# Designing a minibinder for a DUF1311 domain-containing protein

The target was a DUF1311 domain-containing protein from a Gammaproteobacteria bacterium.

Target sequence: MNWRTIFLASTLLFIFFTSNSAVADDSISDNIAECEDLRSECLERVANLELGLKIIIDEIYKEWLKKCDAFYKNCIKVAKKVRSRNPIPGSGWVACQIARGACKGAAWVWKTGANLTKDIITGRGVAICNDVYSRCLVAAVSPFD

Starting binder: MDEEFKEELEKIFVKIFKKLKKYFGDDDESKEVMEFFFEFLYGFAAEFFDDPDEILEFFNKVEKKL

The two are predicted to dock like this:
Amino acid sequence: MNWRTIFLASTLLFIFFTSNSAVADDSISDNIAECEDLRSECLERVANLELGLKIIIDEIYKEWLKKCDAFYKNCIKVAKKVRSRNPIPGSGWVACQIARGACKGAAWVWKTGANLTKDIITGRGVAICNDVYSRCLVAAVSPFD
Amino acid sequence: MDEEFKEELEKIFVKIFKKLKKYFGDDDESKEVMEFFFEFLYGFAAEFFDDPDEILEFFNKVEKKL
């Protein structure tokens, strides 16, 4: 698990800012409506980001579980080959079960951490959207535009 | 890192990118979001490759299968 991408992702989220063009005239209500449109577009991008991260995390988790089961099947095959030398019947089978459980447990821990990272990234994205909105509102009601 | 693992990881990443492309389409707005997903997956892949050139080669192979 490489959580350093959190810091890189935060930098990329800053790119979601849109530049304000100078507002020449328009009524204050029109300028405020433009700010709301900017906020809505920003939040839509955050929602798309969250969906994509969920897809990524779920697919990796699913494939990891498949690897755990593949490992288990191979483990059982090896245990069958050495059965005649094992004085405790089924001990190889138990070890394979424990290893599969540990493999799936590790996948769950990873998924849990990845989802927390996703929540942090999207939470910062929403905060950026609200900050852009607040700055837009200040400009929209400023007498100096 | 053995070649068998690299091939399986490649298949997983191809599947992920195809799903992302299906959900987000090919328009210009989606391209910006897809670049962010690329950065996230690059960070994940970096845990498995020591050499940046290996990472780039890996993603080139993934891209060609998309």

All structures and shifts in binding described here came from computation, not from measurement.

1. The first design changed I12->L in the binder's first helix. The starting binder could not be placed reliably on the target, so what I12 touched was unknown. The modelled interaction got stronger, and this design became the incumbent. Binder L12 rested against target E59, I60 and E63. Leucine branches farther from the backbone than isoleucine and generally suits helices better, so either shape or helix stability may have helped.

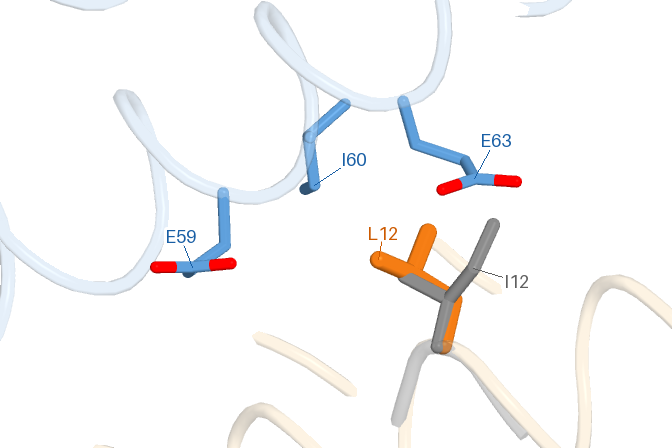
The I12->L change beside target E59, I60 and E63, with the old side chain in gray, the new one in orange and target residues in blue. These views use one predicted model apiece and draw its polar contacts as dashes; a bond that most other predictions lack is treated as absent in the text.

2. With I12->L carried forward, F36->W enlarged a ring in the binder's second helix that lay against target L12, L49 and L53. This design was predicted to bind far more weakly than the incumbent. It had no dependable pose from which to read contacts, but tryptophan may have been too bulky for the space among those leucines.

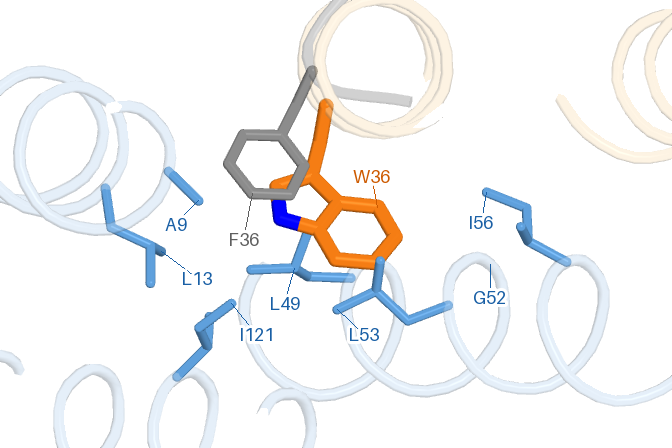
F36->W, overlaid on the earlier pose, among target A9, L13, L49, L53 and I121.

3. E32->W replaced a second-helix glutamate that touched target F16 and formed a salt bridge with target R45. The change was expected to reduce affinity. The tryptophan only grazed R45, and nearby binder E29 also lost its contact and salt bridge with that arginine. Binder Y23 gained a contact with target L51, which apparently did not make up for the lost charge pairing.

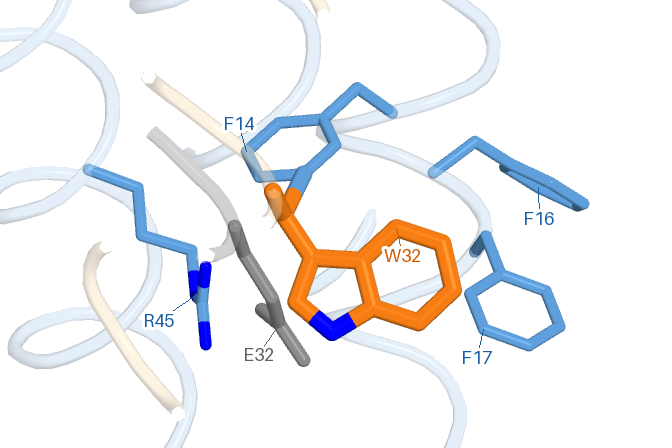
E32->W with target F14, F16, F17 and R45.

4. Near the end of the first helix, F24->L exchanged the ring that met target N48, L51 and G52 for a smaller hydrophobic group. The modelled interaction became much weaker, and the binder's placement was uncertain. Glycine has no side chain, so G52 probably left a shallow hollow that a broad ring covered better than leucine could.

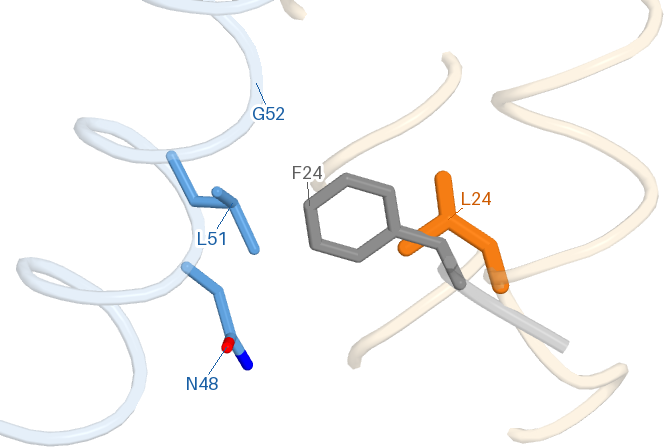
F24->L, superimposed on the earlier pose, beside target N48, L51 and G52.

5. L41->E put an acid in place of a second-helix leucine that leaned on target I56. Predicted binding fell sharply relative to the incumbent, and no reliable arrangement emerged. A likely reason was the cost of drawing a charged group out of water and holding it against isoleucine, whose side chain offers no polar partner.

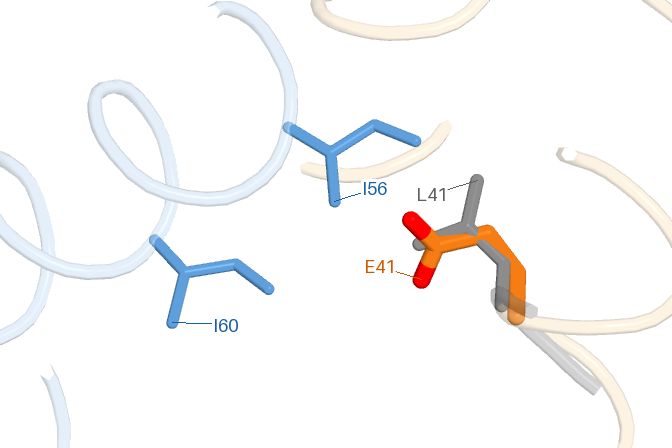
L41->E, set into the earlier pose, near target I56 and I60.

6. The next design made the change F44->W, at a second-helix position in contact with target I60 and W110. It was predicted to bind more weakly. The new ring kept both partners, while binder E29, at the far end of the helix, lost its close packing with target R45. The larger ring may have shifted the helix, although the local contacts did not explain the decline.

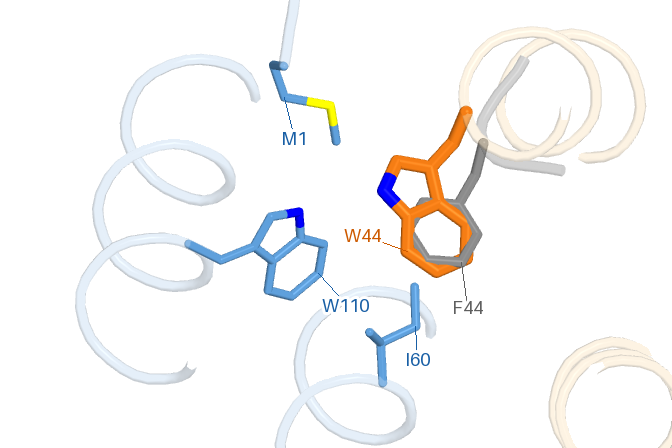
F44->W with target M1, I60 and W110.

7. L20->V shortened a first-helix side chain that nestled against target G52, I55 and I56. The change was expected to reduce affinity greatly, and it left the pose unresolved. Valine is still hydrophobic, but it may have failed to reach the surface around G52. Its lower preference for helices could also have contributed.

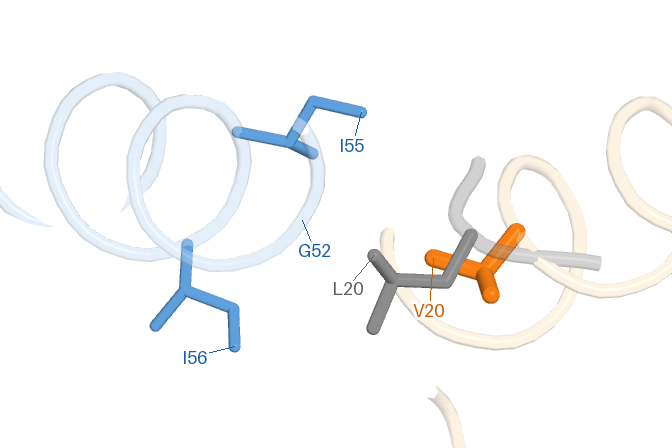
L20->V, overlaid on the earlier pose, facing target G52, I55 and I56.

8. At the start of the second helix, E29->A trimmed a glutamate that lay along target R45 and made a salt bridge with it. The modelled interaction got far weaker, with no trustworthy placement. Alanine has neither the charge nor the length of glutamate, so it presumably gave up both ways of engaging the arginine.

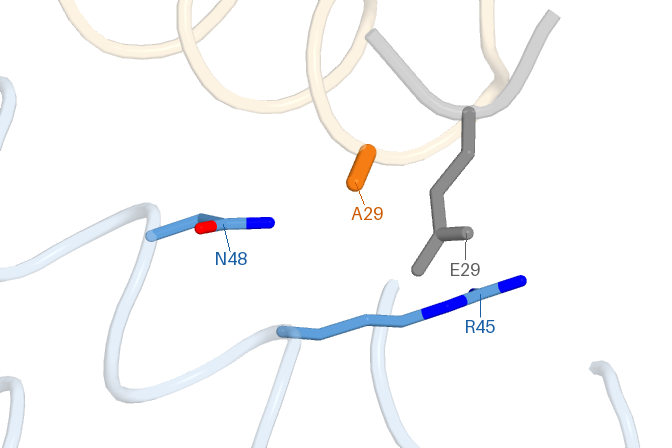
E29->A, placed in the earlier pose, near target R45 and N48.

9. E29->S put a small polar residue at the same position, again replacing the salt-bridge partner of target R45. This design was predicted to bind more weakly than the incumbent, though the drop was smaller than with alanine. Its pose was also uncertain. Serine often sits well near the start of a helix, which might have softened the loss, but it supplies no negative charge.

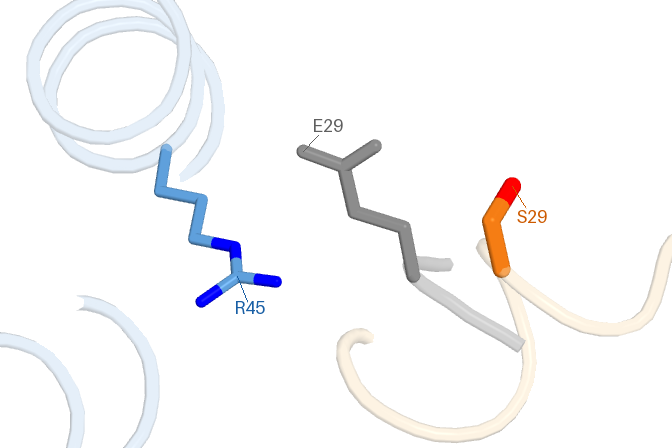
E29->S with target R45.

10. F24->T placed a short, partly polar side chain where the binder's ring had covered target N48, L51 and G52. A large loss of affinity was predicted, and no new contacts could be assigned with confidence. Taken with the leucine result, this suggested that the site depended on the reach and flat face of phenylalanine.

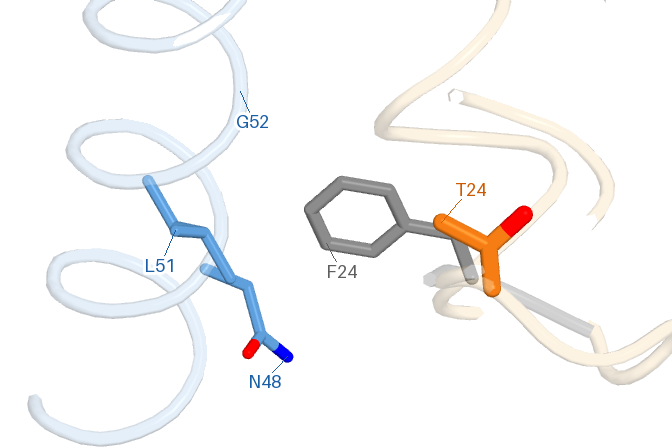
F24->T, superimposed on the earlier pose, beside target N48, L51 and G52.

11. K15->Y replaced a first-helix lysine with mixed surroundings: it formed a salt bridge with target E59 but also sat near the positive charge of target K66. The modelled interaction weakened greatly, and the binder had no clear position. The attraction to E59 had probably been worth more than any relief from repulsion, although tyrosine's bulk may also have mattered.

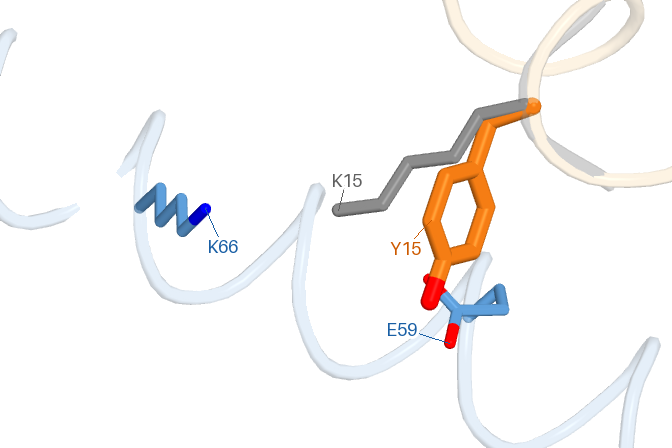
K15->Y, set into the earlier pose, with target E59 and K66.

12. E29->D kept the negative charge that paired with target R45 while shortening the side chain by one carbon. The design was predicted to bind much more weakly, and it lacked a reliable pose. Charge alone therefore seemed insufficient. Glutamate's extra length may have been needed to bring the acid to the arginine at a suitable distance and angle.

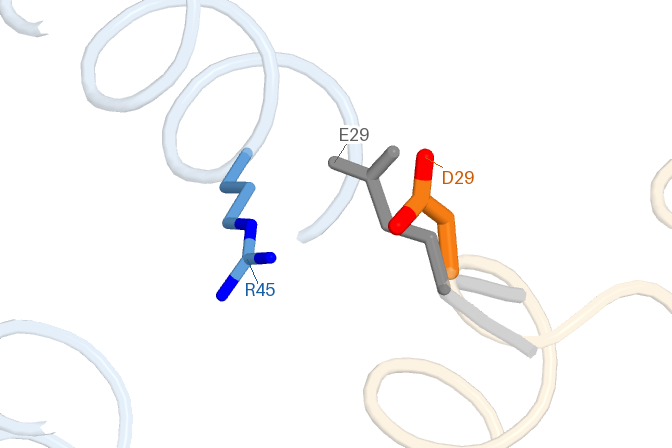
E29->D, overlaid on the earlier pose, beside target R45.

13. In the middle of the second helix, F37->E swapped a ring touching target L49, G52 and I56 for an acid. The change was expected to reduce affinity substantially. No dependable complex was obtained, but the chemistry resembled that of L41->E: a charge would have faced a nonpolar surface, here with the added loss of a broad ring.

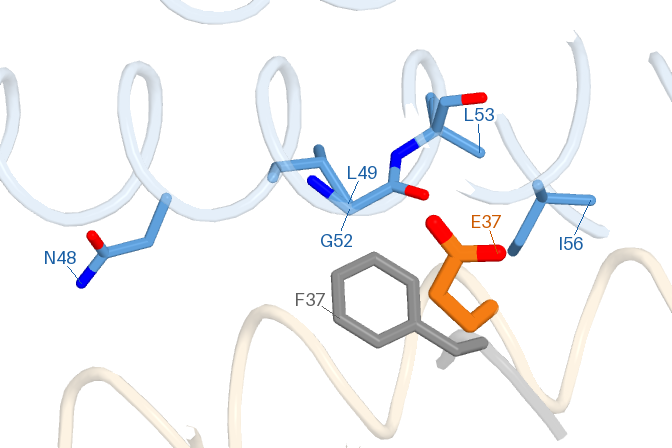
F37->E, placed in the earlier pose, among target N48, L49, G52, L53 and I56.

14. F36->I put a smaller, branched side chain in place of the binder ring that met target L12, L49 and L53. Computed binding was far weaker than the incumbent's, and the pose was undetermined. Since tryptophan had also fared poorly, this site appeared to select for size and shape as well as hydrophobic character.

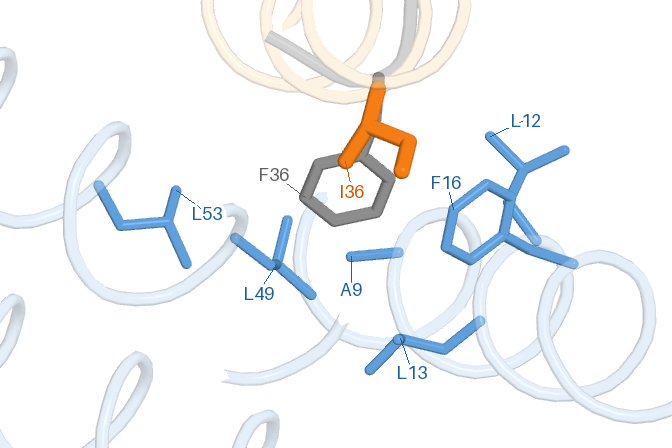
F36->I, superimposed on the earlier pose, among target A9, L12, L13, F16, L49 and L53.

15. E29->F offered target R45 an aromatic ring instead of the glutamate it had paired with. The modelled interaction got much weaker, with no well-defined placement. Rings can stack against arginine, but nothing indicated that this one did. Like the other replacements at this position, phenylalanine lacked the combination of reach and negative charge that seemed to matter.

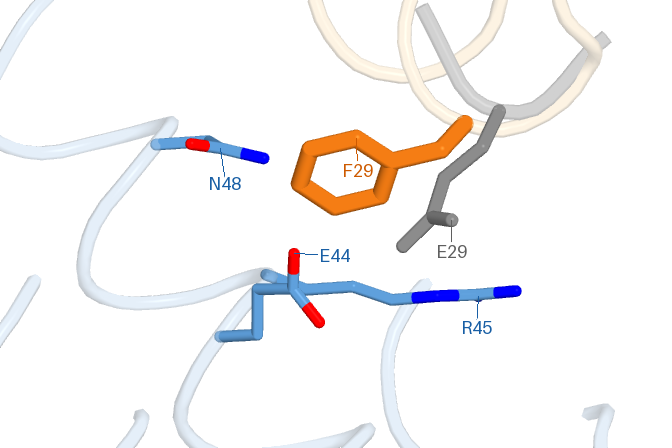
E29->F, set into the earlier pose, near target E44, R45 and N48.

16. E39->L introduced a hydrophobic side chain at a second-helix position that only brushed target L12. This design was predicted to bind far more weakly, and it could not be positioned reliably. The slight original contact did not explain so large a loss. The glutamate may have helped define which side of the binder's helix faced water.

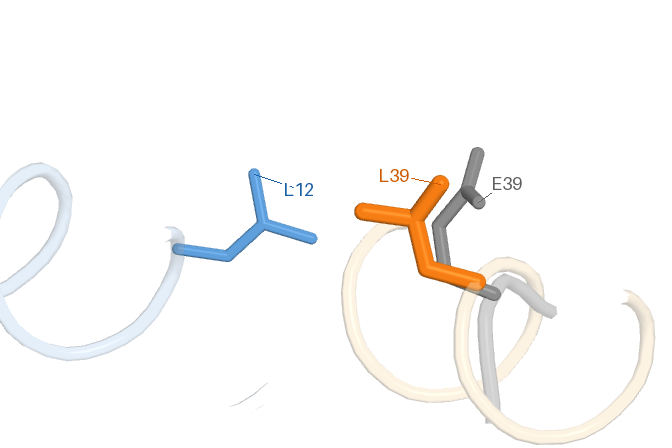
E39->L, overlaid on the earlier pose, beside target L12.

17. K19->M removed the charge from a long side chain in the first helix. The lysine had lain across target I55 and E59, forming a salt bridge with E59 while sitting near the like charge of target K62. A steep drop in affinity was predicted, and the pose became uncertain. Methionine can mimic lysine's nonpolar stem, so the missing salt bridge was a plausible cause, as with K15->Y.

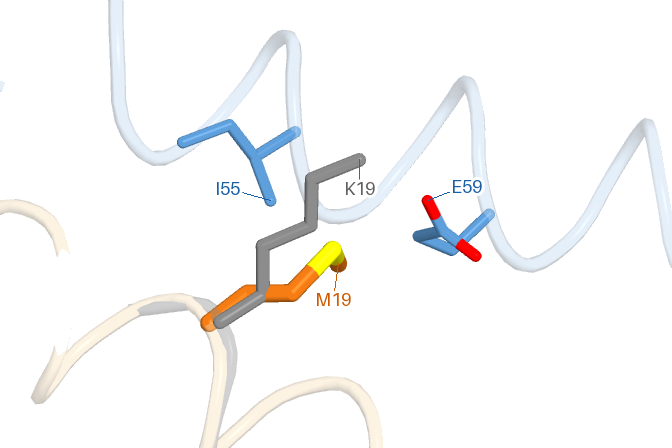
K19->M, placed in the earlier pose, with target I55 and E59.

18. Toward the end of the second helix, E47->Y replaced a glutamate that touched and hydrogen-bonded to N2, in a loop at the start of the target chain. The modelled interaction was much weaker, and no convincing pose emerged. Tyrosine may have been unable to reproduce the hydrogen bond, or its ring may have crowded the loop.

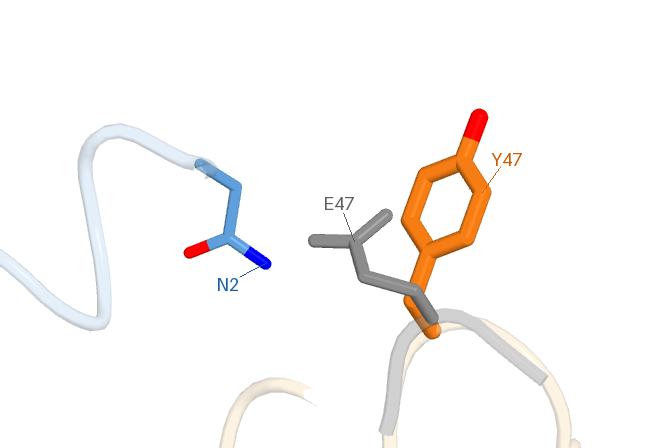
E47->Y, superimposed on the earlier pose, beside target N2.

19. V33->L lengthened a second-helix side chain that made only glancing contact with target F16. The design was predicted to bind far more tightly and became the incumbent. Binder L33 sat against target F16, N48 and L49. Leucine probably filled space that valine had left open, and its greater preference for helices may have added to the gain.

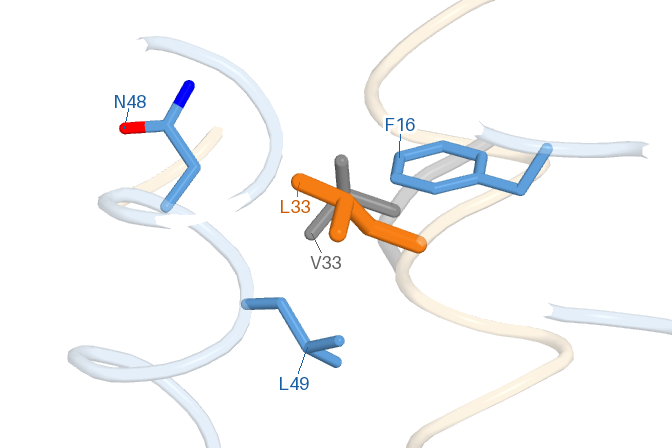
V33->L with target F16, N48 and L49.

The best design overall carried I12->L and V33->L. It had a confidently modelled interface and was predicted to bind far more tightly than the starting binder.

Final binder: MDEEFKEELEKLFVKIFKKLKKYFGDDDESKELMEFFFEFLYGFAAEFFDDPDEILEFFNKVEKKL

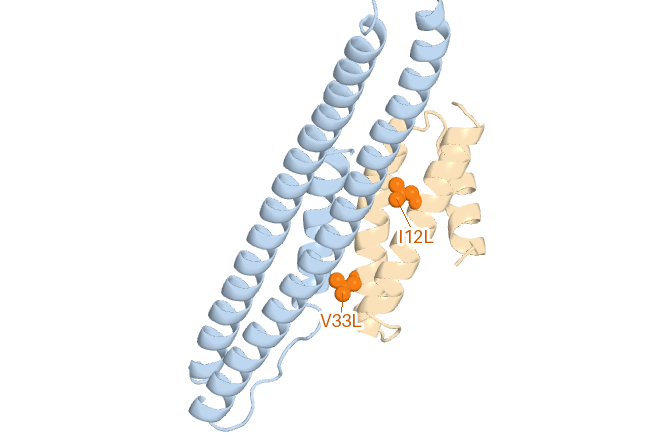
The whole final complex, with the target in pale blue, the binder in pale orange and the side chains from I12->L and V33->L as orange spheres.

The predictions favored a binder that laid two helices along the target's largely hydrophobic stretch from L49 to I60. In the final model, binder L12, I16, L20, Y23 and F24 lined one side of this interface, and L33, F36, F37, F40, L41 and F44 lined the other. Binder I16, Y23 and F40 were never changed, so their importance rested on modelled contacts alone.

Within that core, shape appeared to matter closely. Leucine was favored over isoleucine at binder position 12 and over valine at 20 and 33. Phenylalanine was favored over smaller side chains at 24 and 36, and over tryptophan at 36 and 44. Positions 37 and 41 fared much better with their hydrophobic residues than with glutamate.

Around the core, the predictions favored long, charged side chains: binder K15 and K19 facing target E59, and binder E29 facing target R45, where even aspartate was a poor substitute. Glutamate was also preferred to the single alternative tried at each of binder positions 32, 39 and 47. The changes to avoid, by these predictions, were putting charge into the hydrophobic face, shrinking or enlarging rings that already fitted, and trading the surrounding charges for neutral side chains.